The target is the lactose/cellobiose-specific IIB subunit of a PTS system from Atopobiaceae.

Target sequence: MKKIDLFCSAGMSTSMLANKMQEVADAHGIQVKVEAFSSTAIDFQVEHDTPDCILLGPQVRFSFDDVNAKYGAKIPVGVIESADYGNLNGERVLKMAISLIKRGSTA

Starting nanobody, numbered sequentially along its chain: QVQLVESGGGLVQAGGSLRLSCAASGFISSDNFTHWYRQAPGKEREWVAAIYLGNGATHYADSVKGRFTISRDNAKNTVYLQMNSLKPEDTAVYYCNVDSSLSLNPEGDYWGQGTQVTVSS

All structures and binding outcomes described here are computed, and none has been measured.

## Variant 1: N32H

What happens when N32H puts a ring into the binder's CDR1?

Prediction: The variant ranks far below the starting design, which remains the baseline. Asn32 hydrogen-bonds to target Gln59, whereas with histidine the binder cannot be placed reliably. The compact amide may fit where a ring does not.

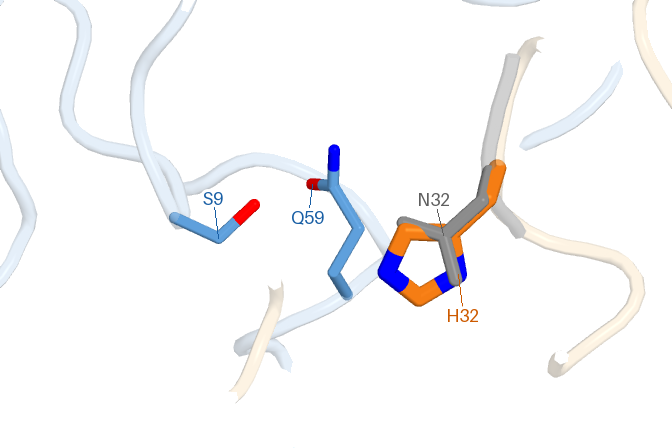
N32H near target Ser9 and Gln59, with the old side chain gray, the new one orange and target residues blue. The close-ups each come from a single predicted structure, whose polar contacts are dashed; the discussion ignores those that don't recur across predictions.

## Variant 2: Y52F

How does removing a CDR2 hydroxyl with Y52F affect binding?

Prediction: Computed binding goes up sharply, and Y52F joins the baseline. Both rings lie against target Tyr85 and Gly86, but the hydrogen bond to target Ser82 becomes a packing contact. A hydroxyl must shed water to enter an interface, and this one's bond may not repay that cost.

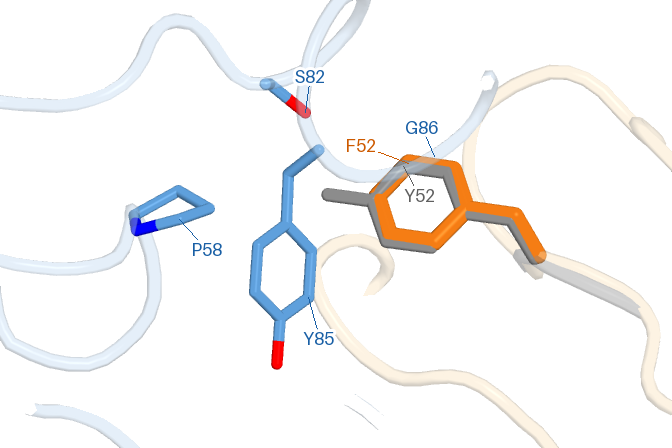
Y52F beside target Ser82, Tyr85 and Gly86.

## Variant 3: F33V and D99T

Do the β-branched side chains of F33V in CDR1 and D99T in CDR3 suit this target?

Prediction: The pair comes out far behind, with no dependable binding arrangement. In the baseline, Phe33 touches target Ser13, Met16, Tyr85, Gly86 and Leu88, while Asp99 hydrogen-bonds to target Ser13 and the backbone of Met12 and Ser13. Losing either the ring or the carboxylate could be responsible.

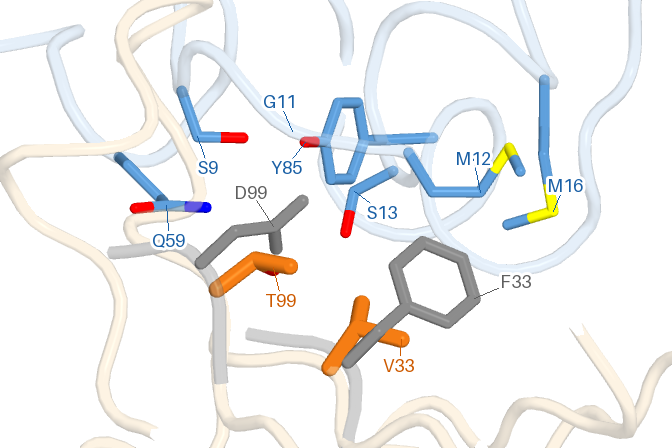
F33V and D99T laid onto the earlier pose, near target Met12, Ser13, Met16 and Tyr85.

## Variant 4: D31Y and D99S

What if D31Y and D99S remove negative charges from CDR1 and CDR3?

Prediction: Together they are expected to reduce affinity greatly. Tyr31 offers target Arg61 a hydrogen bond in place of Asp31's salt bridge, and Ser99 only grazes the target's Ser9 to Ser13 stretch, without Asp99's hydrogen bonds. Binder Trp47 also loses target Met12, and binder Ser101 its backbone bond to target Gln59. The two mutations' effects cannot be separated.

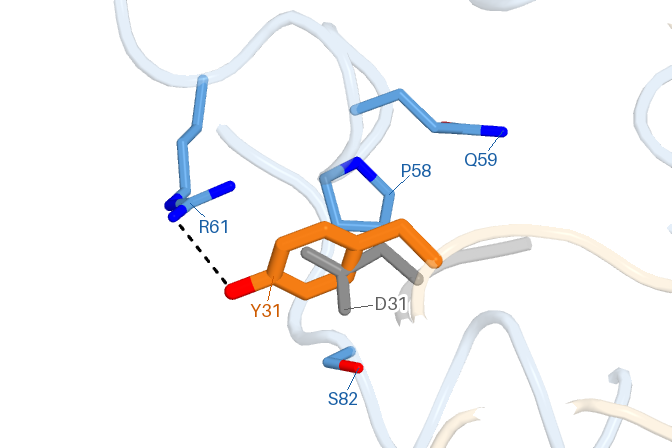
D31Y among target Pro58, Gln59, Arg61 and Ser82.

## Variant 5: F33M

Can a flexible hydrophobic chain, introduced by F33M, stand in for a CDR1 ring?

Prediction: Computed binding drops steeply, and the modelled complex becomes uncertain. Phe33 spans the target surface from Met16 to Tyr85. Methionine is also nonpolar, so the ring's flat, rigid shape probably matters.

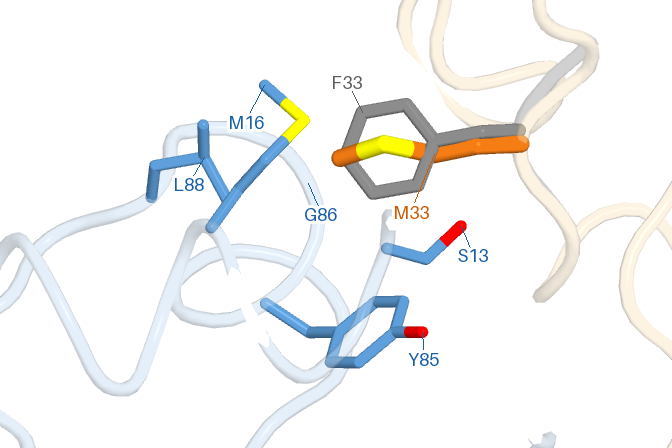
F33M facing target Met16, Tyr85 and Leu88.

## Variant 6: D31P and F52W

How does the binder fare when D31P stiffens CDR1 and F52W enlarges a CDR2 ring?

Prediction: It ranks much lower and has no trustworthy placement. Proline cannot keep the salt bridge to target Arg61, and tryptophan may crowd target Ser82, Tyr85 and Gly86, where Phe52 rests. Either could account for the fall.

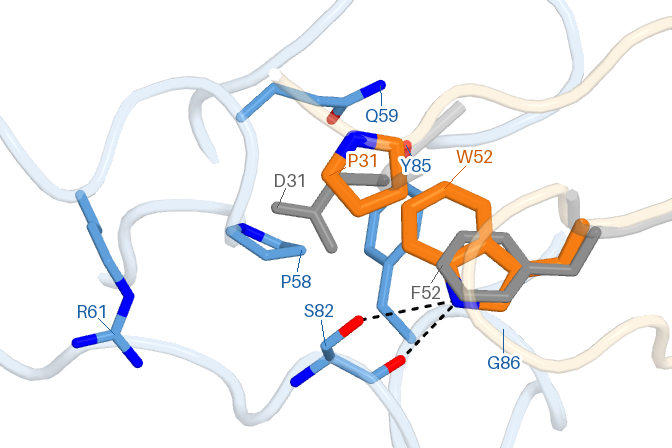
D31P and F52W with target Arg61, Ser82, Tyr85 and Gly86.

## Variant 7: H35Y

What does the longer aromatic side chain of H35Y do in CDR1?

Prediction: A large loss of affinity is expected. His35 sits against target Met12 and hydrogen-bonds to target Ser13. Tyrosine yields no convincing complex, perhaps because it overshoots that short bonding distance.

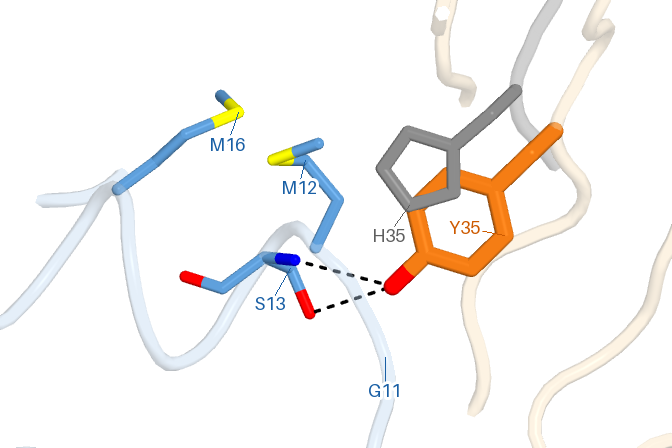
H35Y next to target Met12, Ser13 and Met16.

## Variant 8: H59Q and S101N

Are two amides, from H59Q in CDR2 and S101N in CDR3, a good trade?

Prediction: The variant falls far behind, and its position on the target is unresolved. Baseline His59 bonds to the backbone of target Gly86 and contacts Asn87 and Leu88. Binder Ser101 bonds to the backbone of target Cys8 and Ser9. Amides can also hydrogen-bond, but their geometry may be unsuitable at one or both sites.

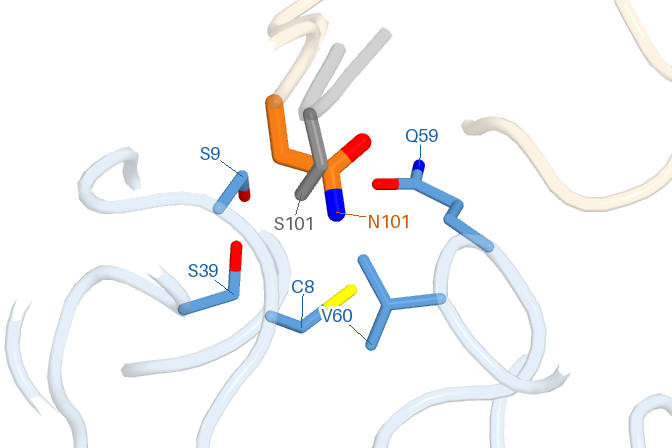
S101N near target Cys8, Ser9 and Gln59.

## Variant 9: N55H

What follows when N55H exchanges a CDR2 amide for an imidazole?

Prediction: Computed binding goes down substantially. Asn55 hydrogen-bonds to target Asn87, while His55 bonds to the backbone of target Ala83 and leans on Ala83, Gly86 and Asn87. The contacts do not readily explain so large a drop, though the amide pairing may be valuable.

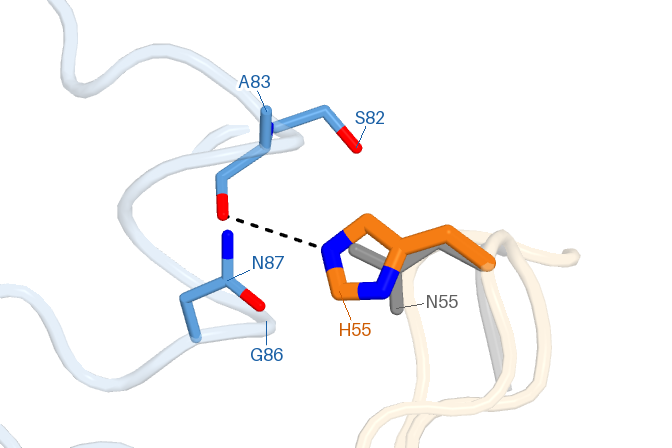
N55H beside target Ala83, Gly86 and Asn87.

## Variant 10: S100N

How does CDR3 respond to the larger polar side chain of S100N?

Prediction: This variant ranks far lower. Ser100 only brushes target Ser9 and Gln59, and Asn100 makes no lasting contact. Its neighbours lose hydrogen bonds, Asp99 to the backbone of target Met12 and Ser101 to target Gln59, which suggests that the loop shifts.

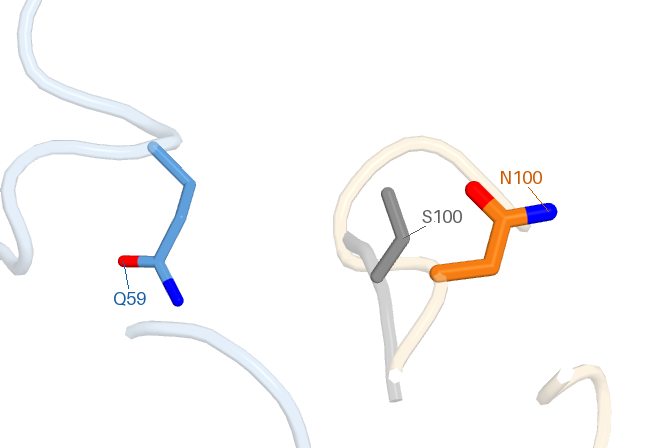
S100N with target Gln59.

## Variant 11: F33T

Is a small polar residue, from F33T, an option in CDR1?

Prediction: The mutation is expected to reduce affinity severely, and no reliable complex emerges. Threonine is probably too small to cover target Met16, Tyr85 and Leu88 as Phe33 does. Like the methionine result, this points to a need for the ring.

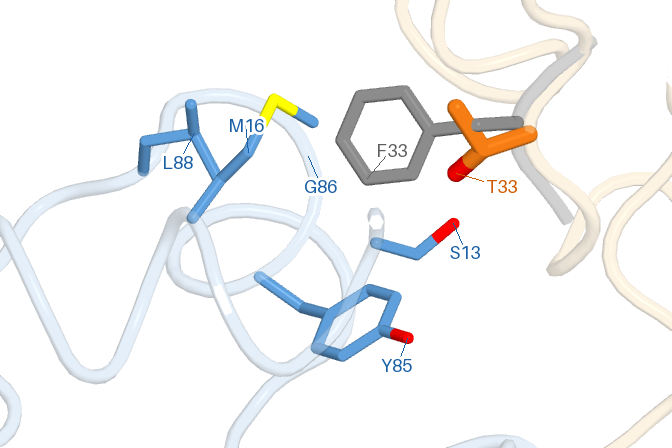
F33T laid onto the earlier pose, by target Met16, Tyr85 and Leu88.

## Variant 12: L102W

What comes of adding bulk to CDR3 with L102W?

Prediction: The design comes out far behind. Leu102 only skims target Gln59, yet tryptophan leaves the binding mode in doubt. That faint contact does not explain the result, although a bulky indole might disturb the loop.

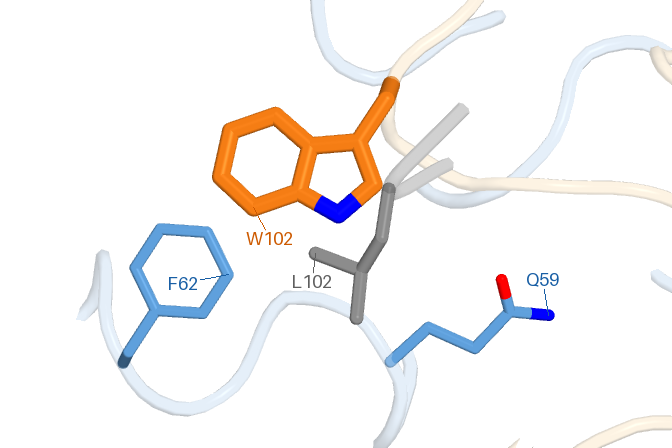
L102W laid onto the earlier pose, near target Gln59 and Phe62.

## Variant 13: D99Y

Suppose D99Y replaces a CDR3 carboxylate with an aromatic ring: which way does binding move?

Prediction: Computed binding falls a long way. Tyr99 rests on target Ser9 and Ala10 but makes none of Asp99's hydrogen bonds. Binder His35 also loses its packing against target Ser13, and binder Ser101 its bond to target Gln59. The backbone NH groups of target Met12 and Ser13 likely prefer a compact, negatively charged acceptor.

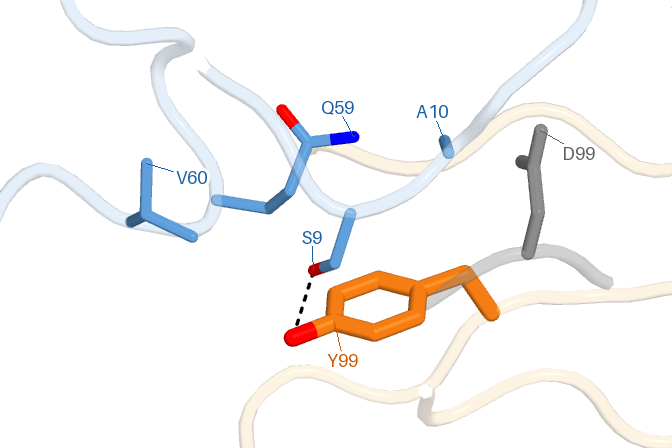
D99Y near target Ser9 and Ala10, with the old binder laid onto the new pose.

## Variant 14: F52T

What is the effect of shrinking a CDR2 side chain with F52T?

Prediction: The variant ranks much lower, without a well-defined complex. Threonine brings back a hydroxyl but presumably cannot reproduce Phe52's packing across target Ser82, Tyr85 and Gly86.

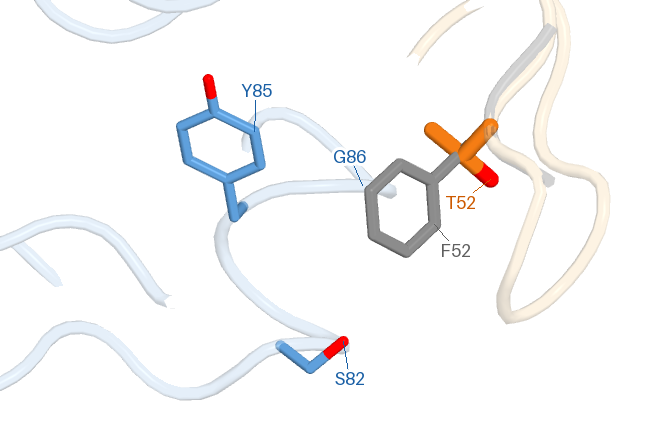
F52T laid onto the earlier pose, facing target Ser82, Tyr85 and Gly86.

## Variant 15: S100A and L104K

What happens in CDR3 when S100A drops a hydroxyl and L104K adds a positive charge?

Prediction: The pair comes out ahead, and both mutations join Y52F in the baseline. Ser100 lightly touches target Ser9 and Gln59, and Ala100 only Ser9. Neither Leu104 nor Lys104 holds a stable contact. The contacts do not explain the gain, and neither mutation can be credited alone.

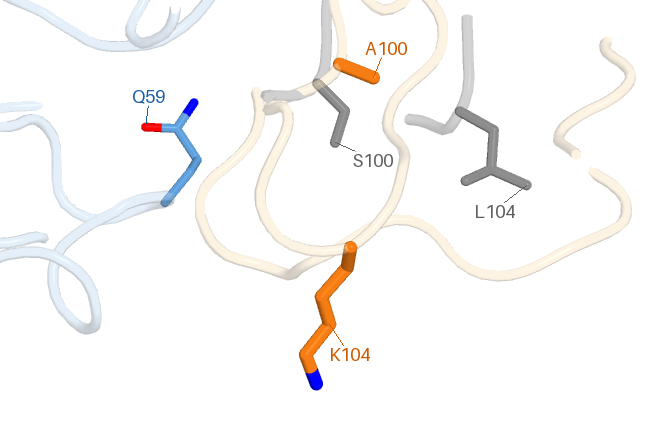
S100A and L104K with target Gln59.

## Variant 16: S101A

How does S101A, removing the neighbouring CDR3 hydroxyl, compare with this baseline?

Prediction: It is expected to enhance affinity and is carried forward. In the baseline, Ser101 now only contacts target Gln59. Ala101 nestles against target Cys8, Ser9 and Gln59 and bonds to Gln59 through its own backbone, while binder Asp99 gains a bond to the backbone of target Gly11. A methyl group may let the loop seat more closely.

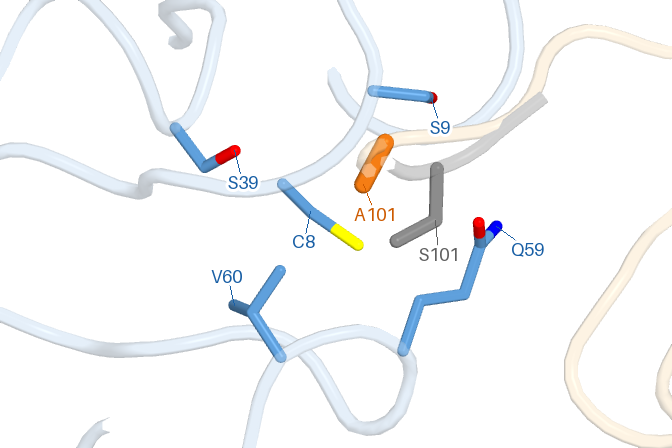
S101A among target Cys8, Ser9 and Gln59.

## Variant 17: A101L

Does the same CDR3 site suit the larger hydrophobic side chain of A101L?

Prediction: Computed binding goes down heavily. Leu101 keeps just a glancing contact with target Gln59. Binder Asp99 loses its bonds to the backbone of target Gly11 and Met12, and binder Phe33 loses target Met16. Although binder Tyr37 newly reaches target Met12, leucine seems to push the loop out of place.

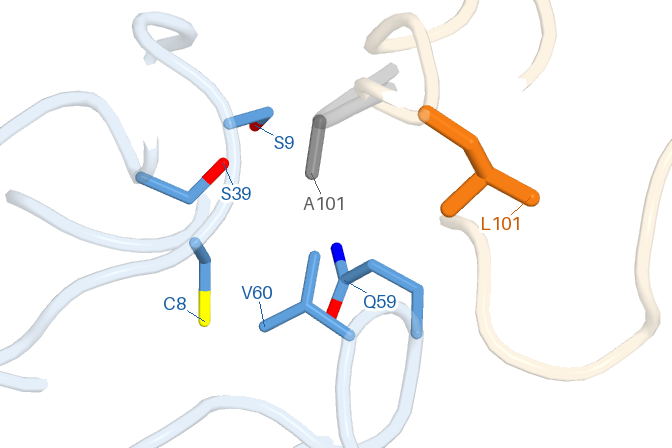
A101L near target Cys8, Ser9 and Gln59.

## Variant 18: A100V

What about adding a branch one position earlier in CDR3, with A100V?

Prediction: The ranking is essentially unchanged, so the baseline keeps Ala100. Both residues merely brush target Ser9 and Gln59, which may explain the tolerance. Binder Asp31 loses its packing against target Gln59 at no evident cost.

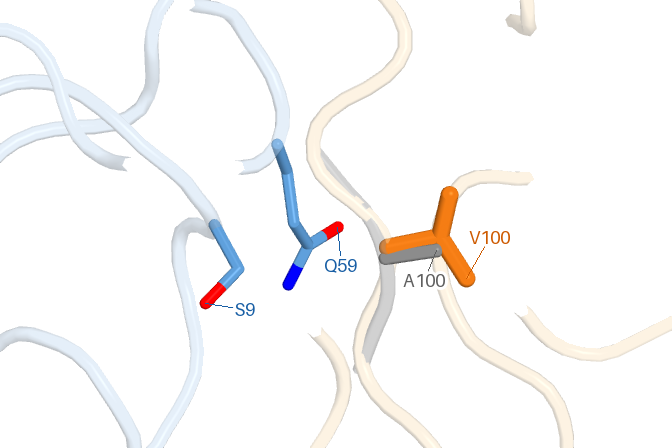
A100V beside target Ser9 and Gln59.

## What this target wants

The best design carries Y52F, S100A, S101A and L104K. It ranks far higher than the start, and its interface is predicted with confidence.

Final sequence: QVQLVESGGGLVQAGGSLRLSCAASGFISSDNFTHWYRQAPGKEREWVAAIFLGNGATHYADSVKGRFTISRDNAKNTVYLQMNSLKPEDTAVYYCNVDAALSKNPEGDYWGQGTQVTVSS

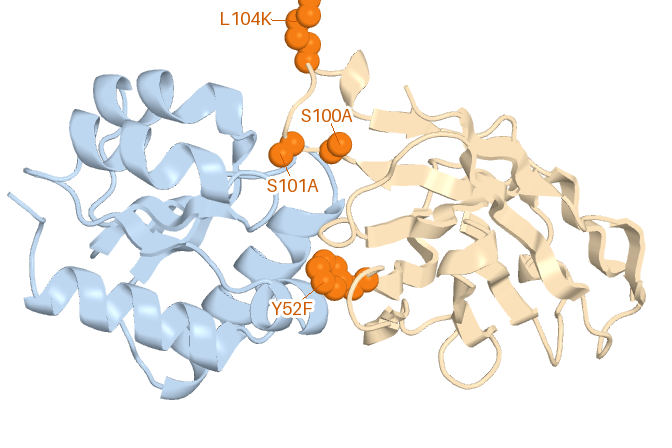
The final complex, with the target pale blue, the binder pale orange and side chains changed from the start as orange spheres.

In CDR3, the predictions favor aspartate at binder position 99, bonding to the target backbone from Gly11 to Ser13, and a small alanine at 101 against target Cys8, Ser9 and Gln59. Alanine and valine serve about equally at 100. Phenylalanine is favored at binder positions 33 and 52, where both rings cover target Tyr85 and Gly86.

The favored polar pairings are binder Asp31 with target Arg61, Asn32 with target Gln59, His35 with target Ser13, Asn55 with target Asn87, and His59 with the backbone of target Gly86. Evidence at 31 and 59 comes only from paired mutations. Framework Trp47 covers target Met12 and Met16 but is untested.

The predictions argue against removing the rings at 33 or 52, replacing the carboxylate at 99, putting asparagine at 100, or enlarging the side chains at 32, 35, 55, 101 or 102.